# A minibinder against Arsenophonus Cro, side chain by side chain

The starting design is a 93-residue minibinder with four helices, set against the DNA-binding transcriptional regulator Cro from Arsenophonus.

Target sequence: MYKSYVIKYFNSAAALARTLNINRASISTWNEIIPEKRALQIERITAGALTYDPALYIKSPFTQNKSSKTEYCNKETNIGLAKCENF

Starting binder: SPLSPAAEAEYDRNEREMDRLMRRLRRLVEASERGEPVDLAALVRNTRRFLERMEPFDDNPEVARAMRRSIRNGDYARLIRILRRIVDSYPNQ

Modelled complex:
């Protein structure tokens, strides 16, 4: 489930946060692919208008970091090495 | 979901406190970016308050862990980098 689509459906991050009963700051820590448990919750809240897609949450040791925003710290832009990858 | 009026008021209060906290953290990050002295005691205090308010709703505990580790190790340059991304991503709405 994509963060931009969910925010658009709820009209704002503030409305989304209120609906989920979380703070807006929690949303600022999300990747474009939102946390799996929130995708499941949003599917239930929207009665399937937004759908959980399990293909976005593939559990492979090599693809698990794909949902990590910091995996792109490559050799040439490698600032703060392994640290950068942890956010 | 329908909250009671008391629960709704508590939610709104917590969001206003978070907004104030984010403004304080932003000022500290911006001072660091300008090469100005950073009040490290205020940086640590406000970061701990942020982590406390986030804890009940924290969907990304690895960020919180990195921030706590940075404080523990006195790695304030790393802490400021993490905080910059959080404050820059903080939704206005």
């Amino acid at each position: 489930m994509y963060k931009s689509y969910v925010i658009k459906y709820f009209n704002s991050a503030a409305a989304l946060a209120r609906t989920l009963n979380i703070n807006r700051a929690s949303i600022s820590t999300w990747n474009e692919i939102i946390p799996e448990k929130r995708a499941l919750q949003i599917e239930r809240i929207t009665a399937g208008a937004l759908t959980y897609d399990p293909a976005l949450y593939i559990k492979s040791p090599f693809t698990q970091n794909k949902s990590s925003k910091t995996e792109y710290c490559n050799k040439e832009t490698n600032i703060g090495l392994a640290k950068c990858e942890n956010f | 979901s329908p909250l009671s009026p008391a629960a709704e008021a508590e939610y709104d209060r917590n969001e206003r406190e978070m907004d104030r906290l984010m403004r304080r953290l932003r000022r500290l990050v911006e001072a660091s970016e300008r090469g100005e002295p950073v009040d490290l005691a205020a940086l640590v205090r406000n970061t701990r308050r942020f982590l406390e308010r986030m804890e009940p709703f924290d969907d990304n505990p690895e960020v919180a862990r990195a921030m706590r580790r940075s404080i523990r190790n006195g790695d304030y340059a790393r802490l400021i980098r993490i905080l910059r991304r959080i404050v820059d991503s903080y939704p206005n709405q």

The binder's helix 1 lies along the target's A17 to A25, while helix 2 and the following loop reach across to S26, T29, W30 and R38. The binder's C-terminal tail returns to the target's A13 and R24. Every structure and outcome here is computed, and none has been checked by experiment. Each mutant is made from, and compared with, the best design so far, called the template. Substitutions always refer to the binder.

## Helix 2 and the loop beyond it

What does D59L do in the loop after helix 2? It is predicted to impair binding severely. The aspartate forms a salt bridge with the target's R38, hydrogen-bonds to W30 and rests against P35. Leucine can make neither polar interaction, which probably explains why the mutant has no reliable placement on the target.

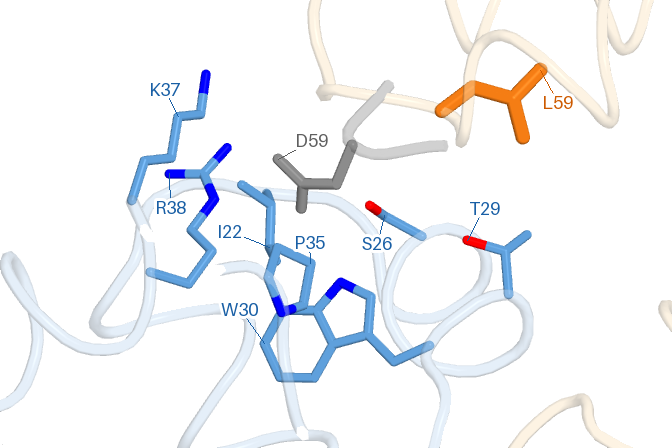
D59L laid onto the template's pose near the target's W30, P35 and R38, with the old side chain gray, the new one orange and target residues blue. Each close-up shows one of several predicted models, with close polar atoms joined by dashes; the text follows the consensus of the predictions, so the two can differ.

And M54L, in helix 2 itself? Predicted affinity is much higher, and this mutant becomes the template. Methionine lies against the target's S26 and T29, whereas leucine meets A25 and S26. The binder's F57 backbone trades its hydrogen bond to S26 for bonds to K37 and R38, and its R53 lets go of N23 as E15 bonds to it. A shorter, branched side chain may let the helix seat better against these small target residues.

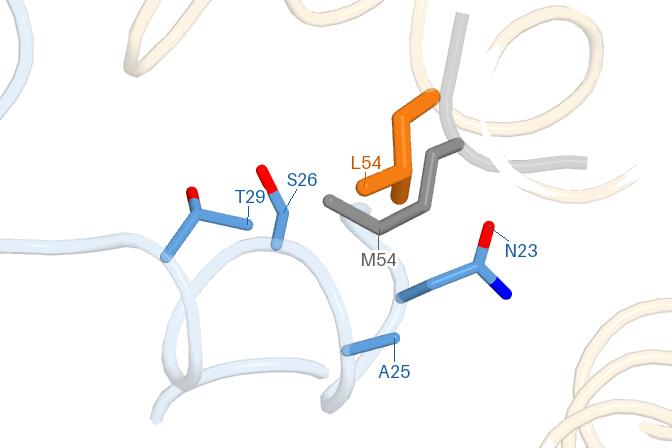
M54L beside the target's N23, A25, S26 and T29.

## Helix 1 and the surrounding helices

How does the complex respond to E15Y + R85Q, in helices 1 and 4? The pair is predicted to destabilize it greatly. In the template, E15 hydrogen-bonds to the target's N23 and the backbone of R24, and pairs with R24's charge. The binder's R85 touches the target's F87. The mutant cannot be placed with confidence, and the two substitutions' effects cannot be separated.

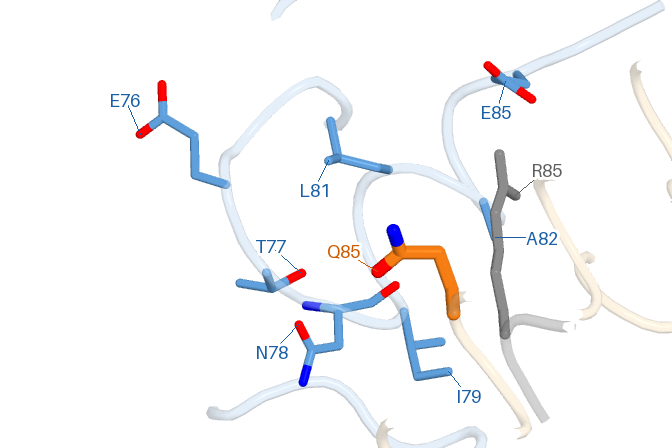
R85Q with the target's E76 to I79, L81, A82 and E85.

What happens with Y11S, which keeps a hydroxyl but removes the ring? The mutant is predicted to bind far worse. Tyrosine lies against the target's R18 and N21 and hydrogen-bonds to the backbone of A17, R18 and I22. Serine makes no lasting contact, presumably because it cannot reach. The binder's D12 also loses its salt bridge to R18, and E15 loses its hydrogen bonds to N23 and the R24 backbone.

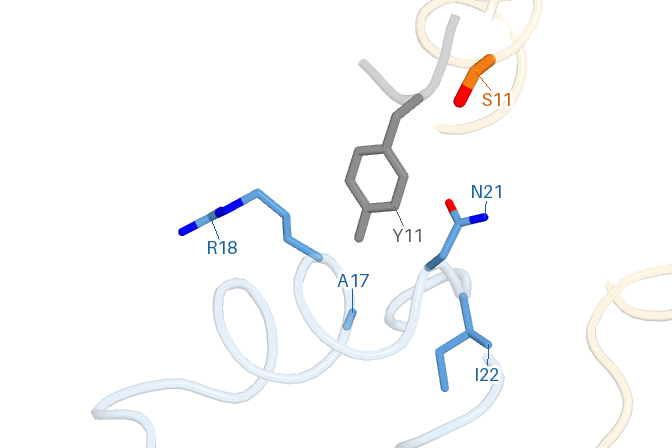
Y11S beside the target's A17, R18, N21 and I22.

What about Y11E + I86K, which puts charges into helices 1 and 4? Predicted affinity is far lower. The tyrosine's contacts are given up, a lysine replaces an isoleucine that only grazes the target's S28 and T29, and no dependable pose emerges. Glutamate might seem suited to the target's nearby R18, but it does not rescue this pair. Given Y11S, losing the tyrosine is a plausible cause, though the lysine may contribute.

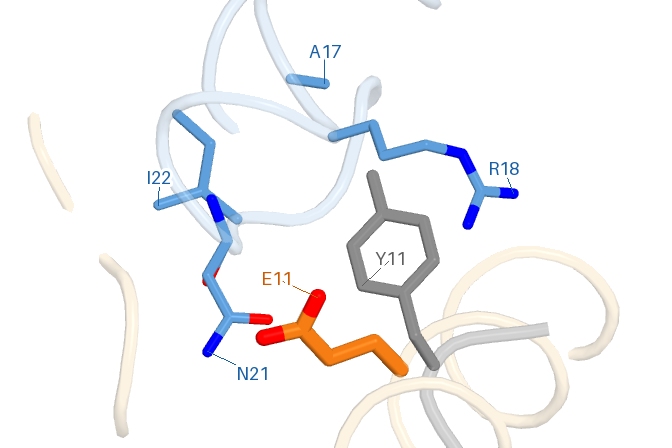
Y11E laid onto the template's pose, with the target's A17, R18, N21 and I22.

How does E15S fare, with a small polar group in place of the acid? It is predicted to impair binding heavily. Serine hydrogen-bonds to the target's R24, but the salt bridge and the bond to N23 disappear. Farther off, the backbone of the binder's F57 lets go of K37 and R38. Glutamate's reach and charge seem to help position the whole binder.

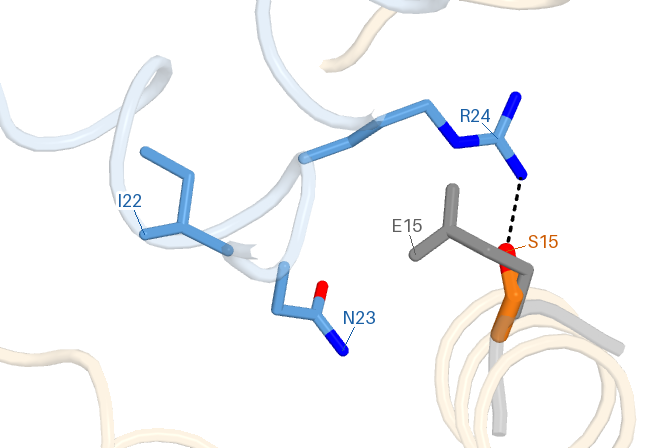
E15S beside the target's I22, N23 and R24.

What follows from F50Y + I86M, in helices 2 and 4? A large predicted destabilization of the complex. The original residues only brush the target, F50 at A25 and T29, I86 at S28 and T29, and neither replacement keeps a consistent contact. The binder shifts, with L3 and E8 gaining contacts to the target's R18 while Y11 loses its bonds to the A17 and R18 backbone. These side chains may support the binder's own packing, but neither can be singled out.

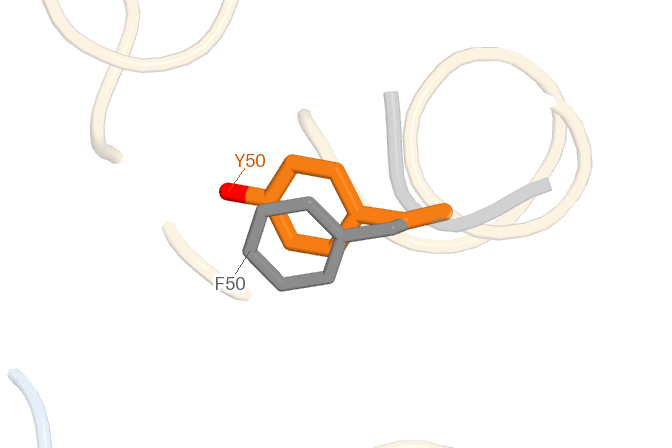
F50Y, with the old binder laid onto the new pose and no target residue near enough to draw.

What does the amide of E15N do in place of the acid? This mutant is predicted to bind much worse. Asparagine keeps the hydrogen bond to the target's N23 but loses hold of R24, and the binder's Y11 parts from R18. Serine and asparagine each preserve a fragment of glutamate's role, which suggests that the position needs to engage N23 and R24 together.

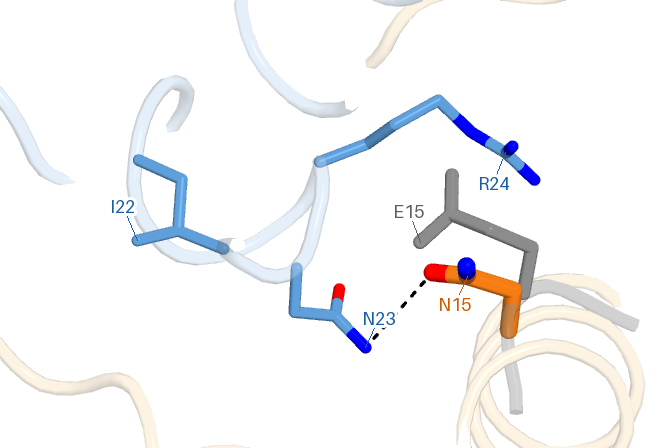
E15N beside the target's I22, N23 and R24.

## The face opposite T29 and F87

What comes of trimming a helix 4 side chain with R85A? Predicted affinity is lower. Arginine rests against the target's F87, while alanine touches I79 instead, and the binder's I82 loses F87 too. The target's C-terminal stretch appears to settle differently, although these contacts alone do not establish the cause.

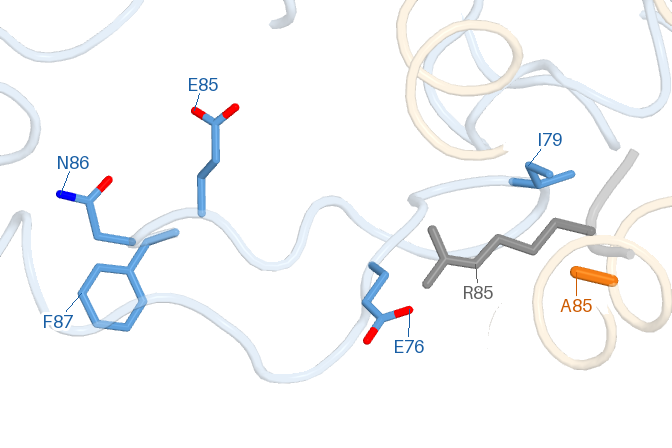
R85A with the target's E76, I79, E85, N86 and F87.

And F57Y + V63L, in helices 2 and 3? The pair is predicted to improve binding, and joins M54L in the template. Tyrosine keeps the ring's contacts with the target's I22, N23 and S26 and adds a hydrogen bond to the N23 backbone, although the binder's backbone bond to R38 goes. Position 63 moves from the target's F87 to T29, and the binder's N14 backbone bonds to N23. Either the added hydroxyl or the longer aliphatic side chain could help, and neither is tested alone.

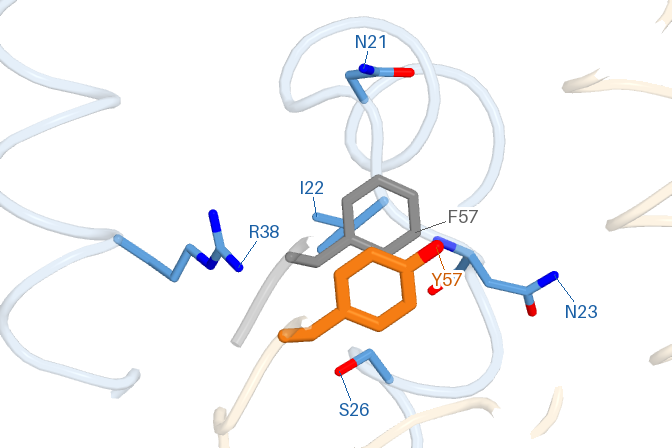
F57Y among the target's N21, I22, N23, S26 and R38.

What is the effect of R53M + A64F, in the same helices? Predicted affinity is about the same, so the template stays. Neither original residue has a steady hold on the target. Methionine now skims N23 and phenylalanine meets T29, but the binder's Y11 loses its bond to A17, Y57 leaves S26 and R85 leaves F87. Gains and losses may cancel.

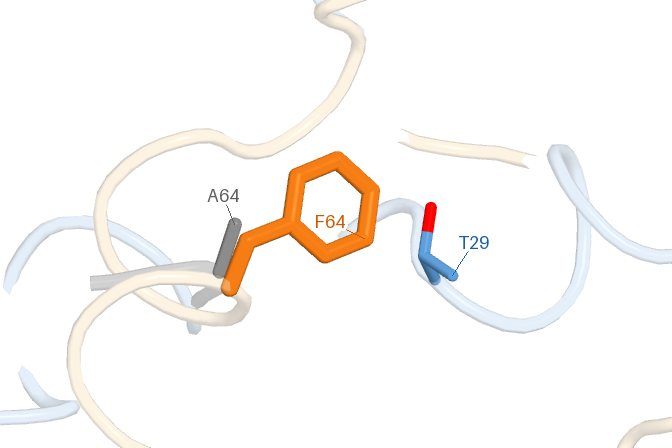
A64F beside the target's T29.

What if the phenylalanine comes with a different helix 2 substitution, as L40D + A64F? Binding is predicted to be essentially unchanged. Position 40 stays clear of the target with either side chain. F64 again reaches T29, and the binder's R85 again loses F87. In neither pairing does the extra aromatic contact bring a net gain.

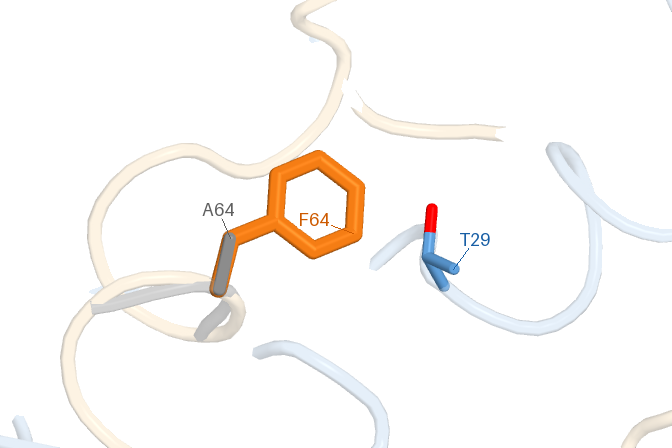
A64F beside the target's T29, with the old binder laid onto the new pose.

## Around R24 and the binder's C-terminal end

How does D19Y in helix 1 play out? The complex is predicted to be about as stable as before. Aspartate's salt bridge to the target's R24 is gone, tyrosine finds no regular partner, and the binder's Y90 loses its hydrogen bond to R24. E15 remains to pair with that arginine, which may make the second acid dispensable.

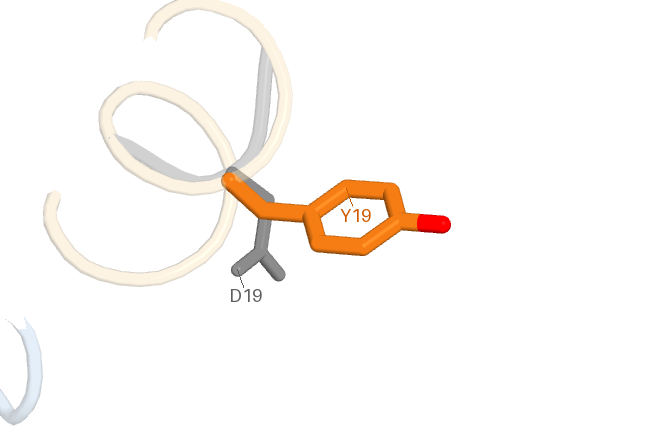
D19Y, with the old binder laid onto the new pose and no target residue near enough to draw.

What does removing a hydroxyl from the tail with Y90F do? Predicted affinity holds level. The hydrogen bond to the target's R24 disappears, but the ring still lies against R24 and A25, and the backbone still bonds to S28. The hydroxyl evidently adds little.

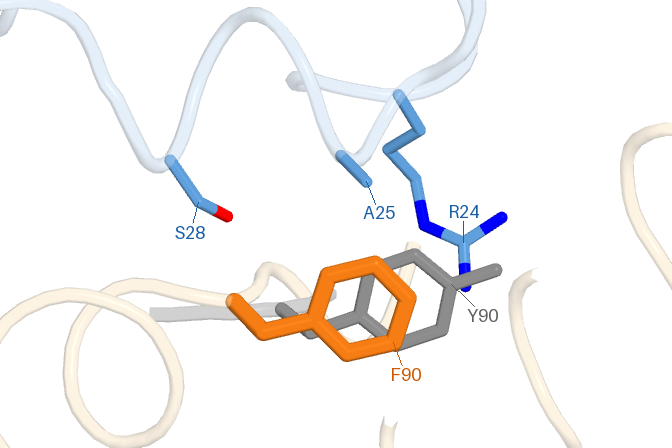
Y90F beside the target's R24, A25 and S28.

And R85K, which exchanges one positive side chain for another? The mutant is predicted to bind about equally well. Lysine gives up the contact with the target's F87, while the binder's S89 gains a hydrogen bond to the S28 backbone. Touching F87 thus looks optional. Alanine's poorer result, on an earlier template, may instead reflect lost length or charge.

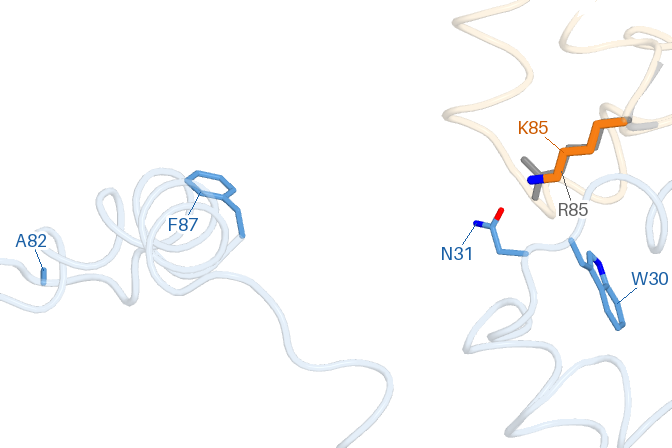
R85K with the target's W30, N31, A82 and F87.

How do R53M + S89A fare together? They leave predicted binding much as it was. Position 53 has no persistent target contact with either residue. Alanine at the end of helix 4 touches the target's S28 just as serine does and keeps the backbone hydrogen bond, which needs no side-chain hydroxyl.

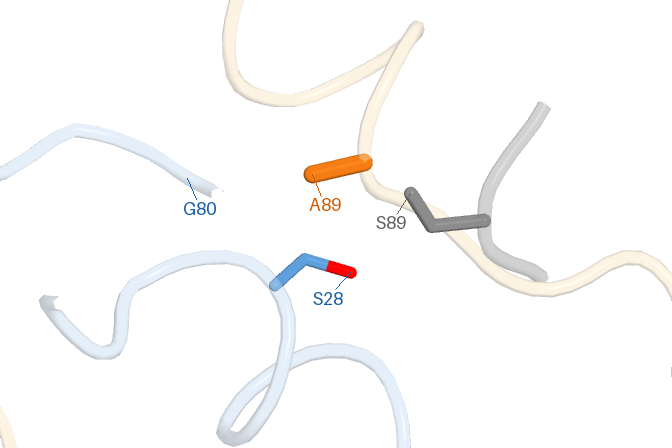
S89A with the target's S28 and G80.

## The interface as a whole

The best design carries M54L + F57Y + V63L. It is predicted to bind far better than the starting design, with a confidently modelled interface.

Final binder: SPLSPAAEAEYDRNEREMDRLMRRLRRLVEASERGEPVDLAALVRNTRRFLERLEPYDDNPELARAMRRSIRNGDYARLIRILRRIVDSYPNQ

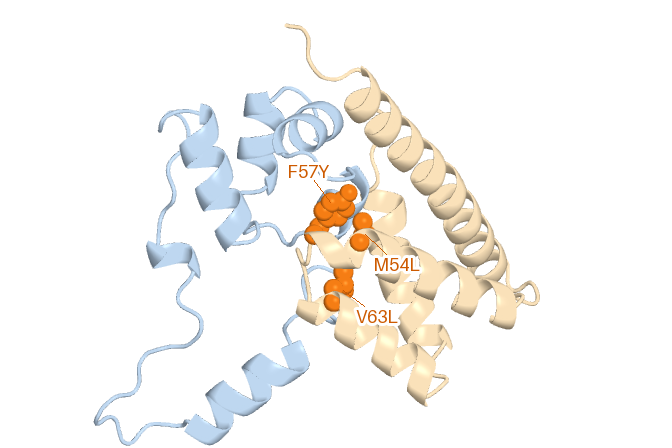
The final complex, with the target pale blue, the binder pale orange and the side chains that differ from the start as orange spheres.

What does this target want from a binder? The predictions favor three polar anchors: tyrosine at 11 to reach the target's backbone around A17, R18 and I22, glutamate at 15 to engage N23 and R24 together, and aspartate at 59 to meet W30, K37 and R38. Between them, they favor leucine at 54 against the target's A25 and S26 and, as a pair, tyrosine at 57 by N23 with leucine at 63 on T29.

Binder positions 19, 40, 53, 64, 89 and 90 tolerate the substitutions tried, without predicted gain, and 85 seems to prefer a long, positive side chain. The predictions argue against shortening the anchors at 11 or 15, replacing the acid at 59 with a hydrophobic residue, and changing F50 and I86 together, however lightly those two touch the target.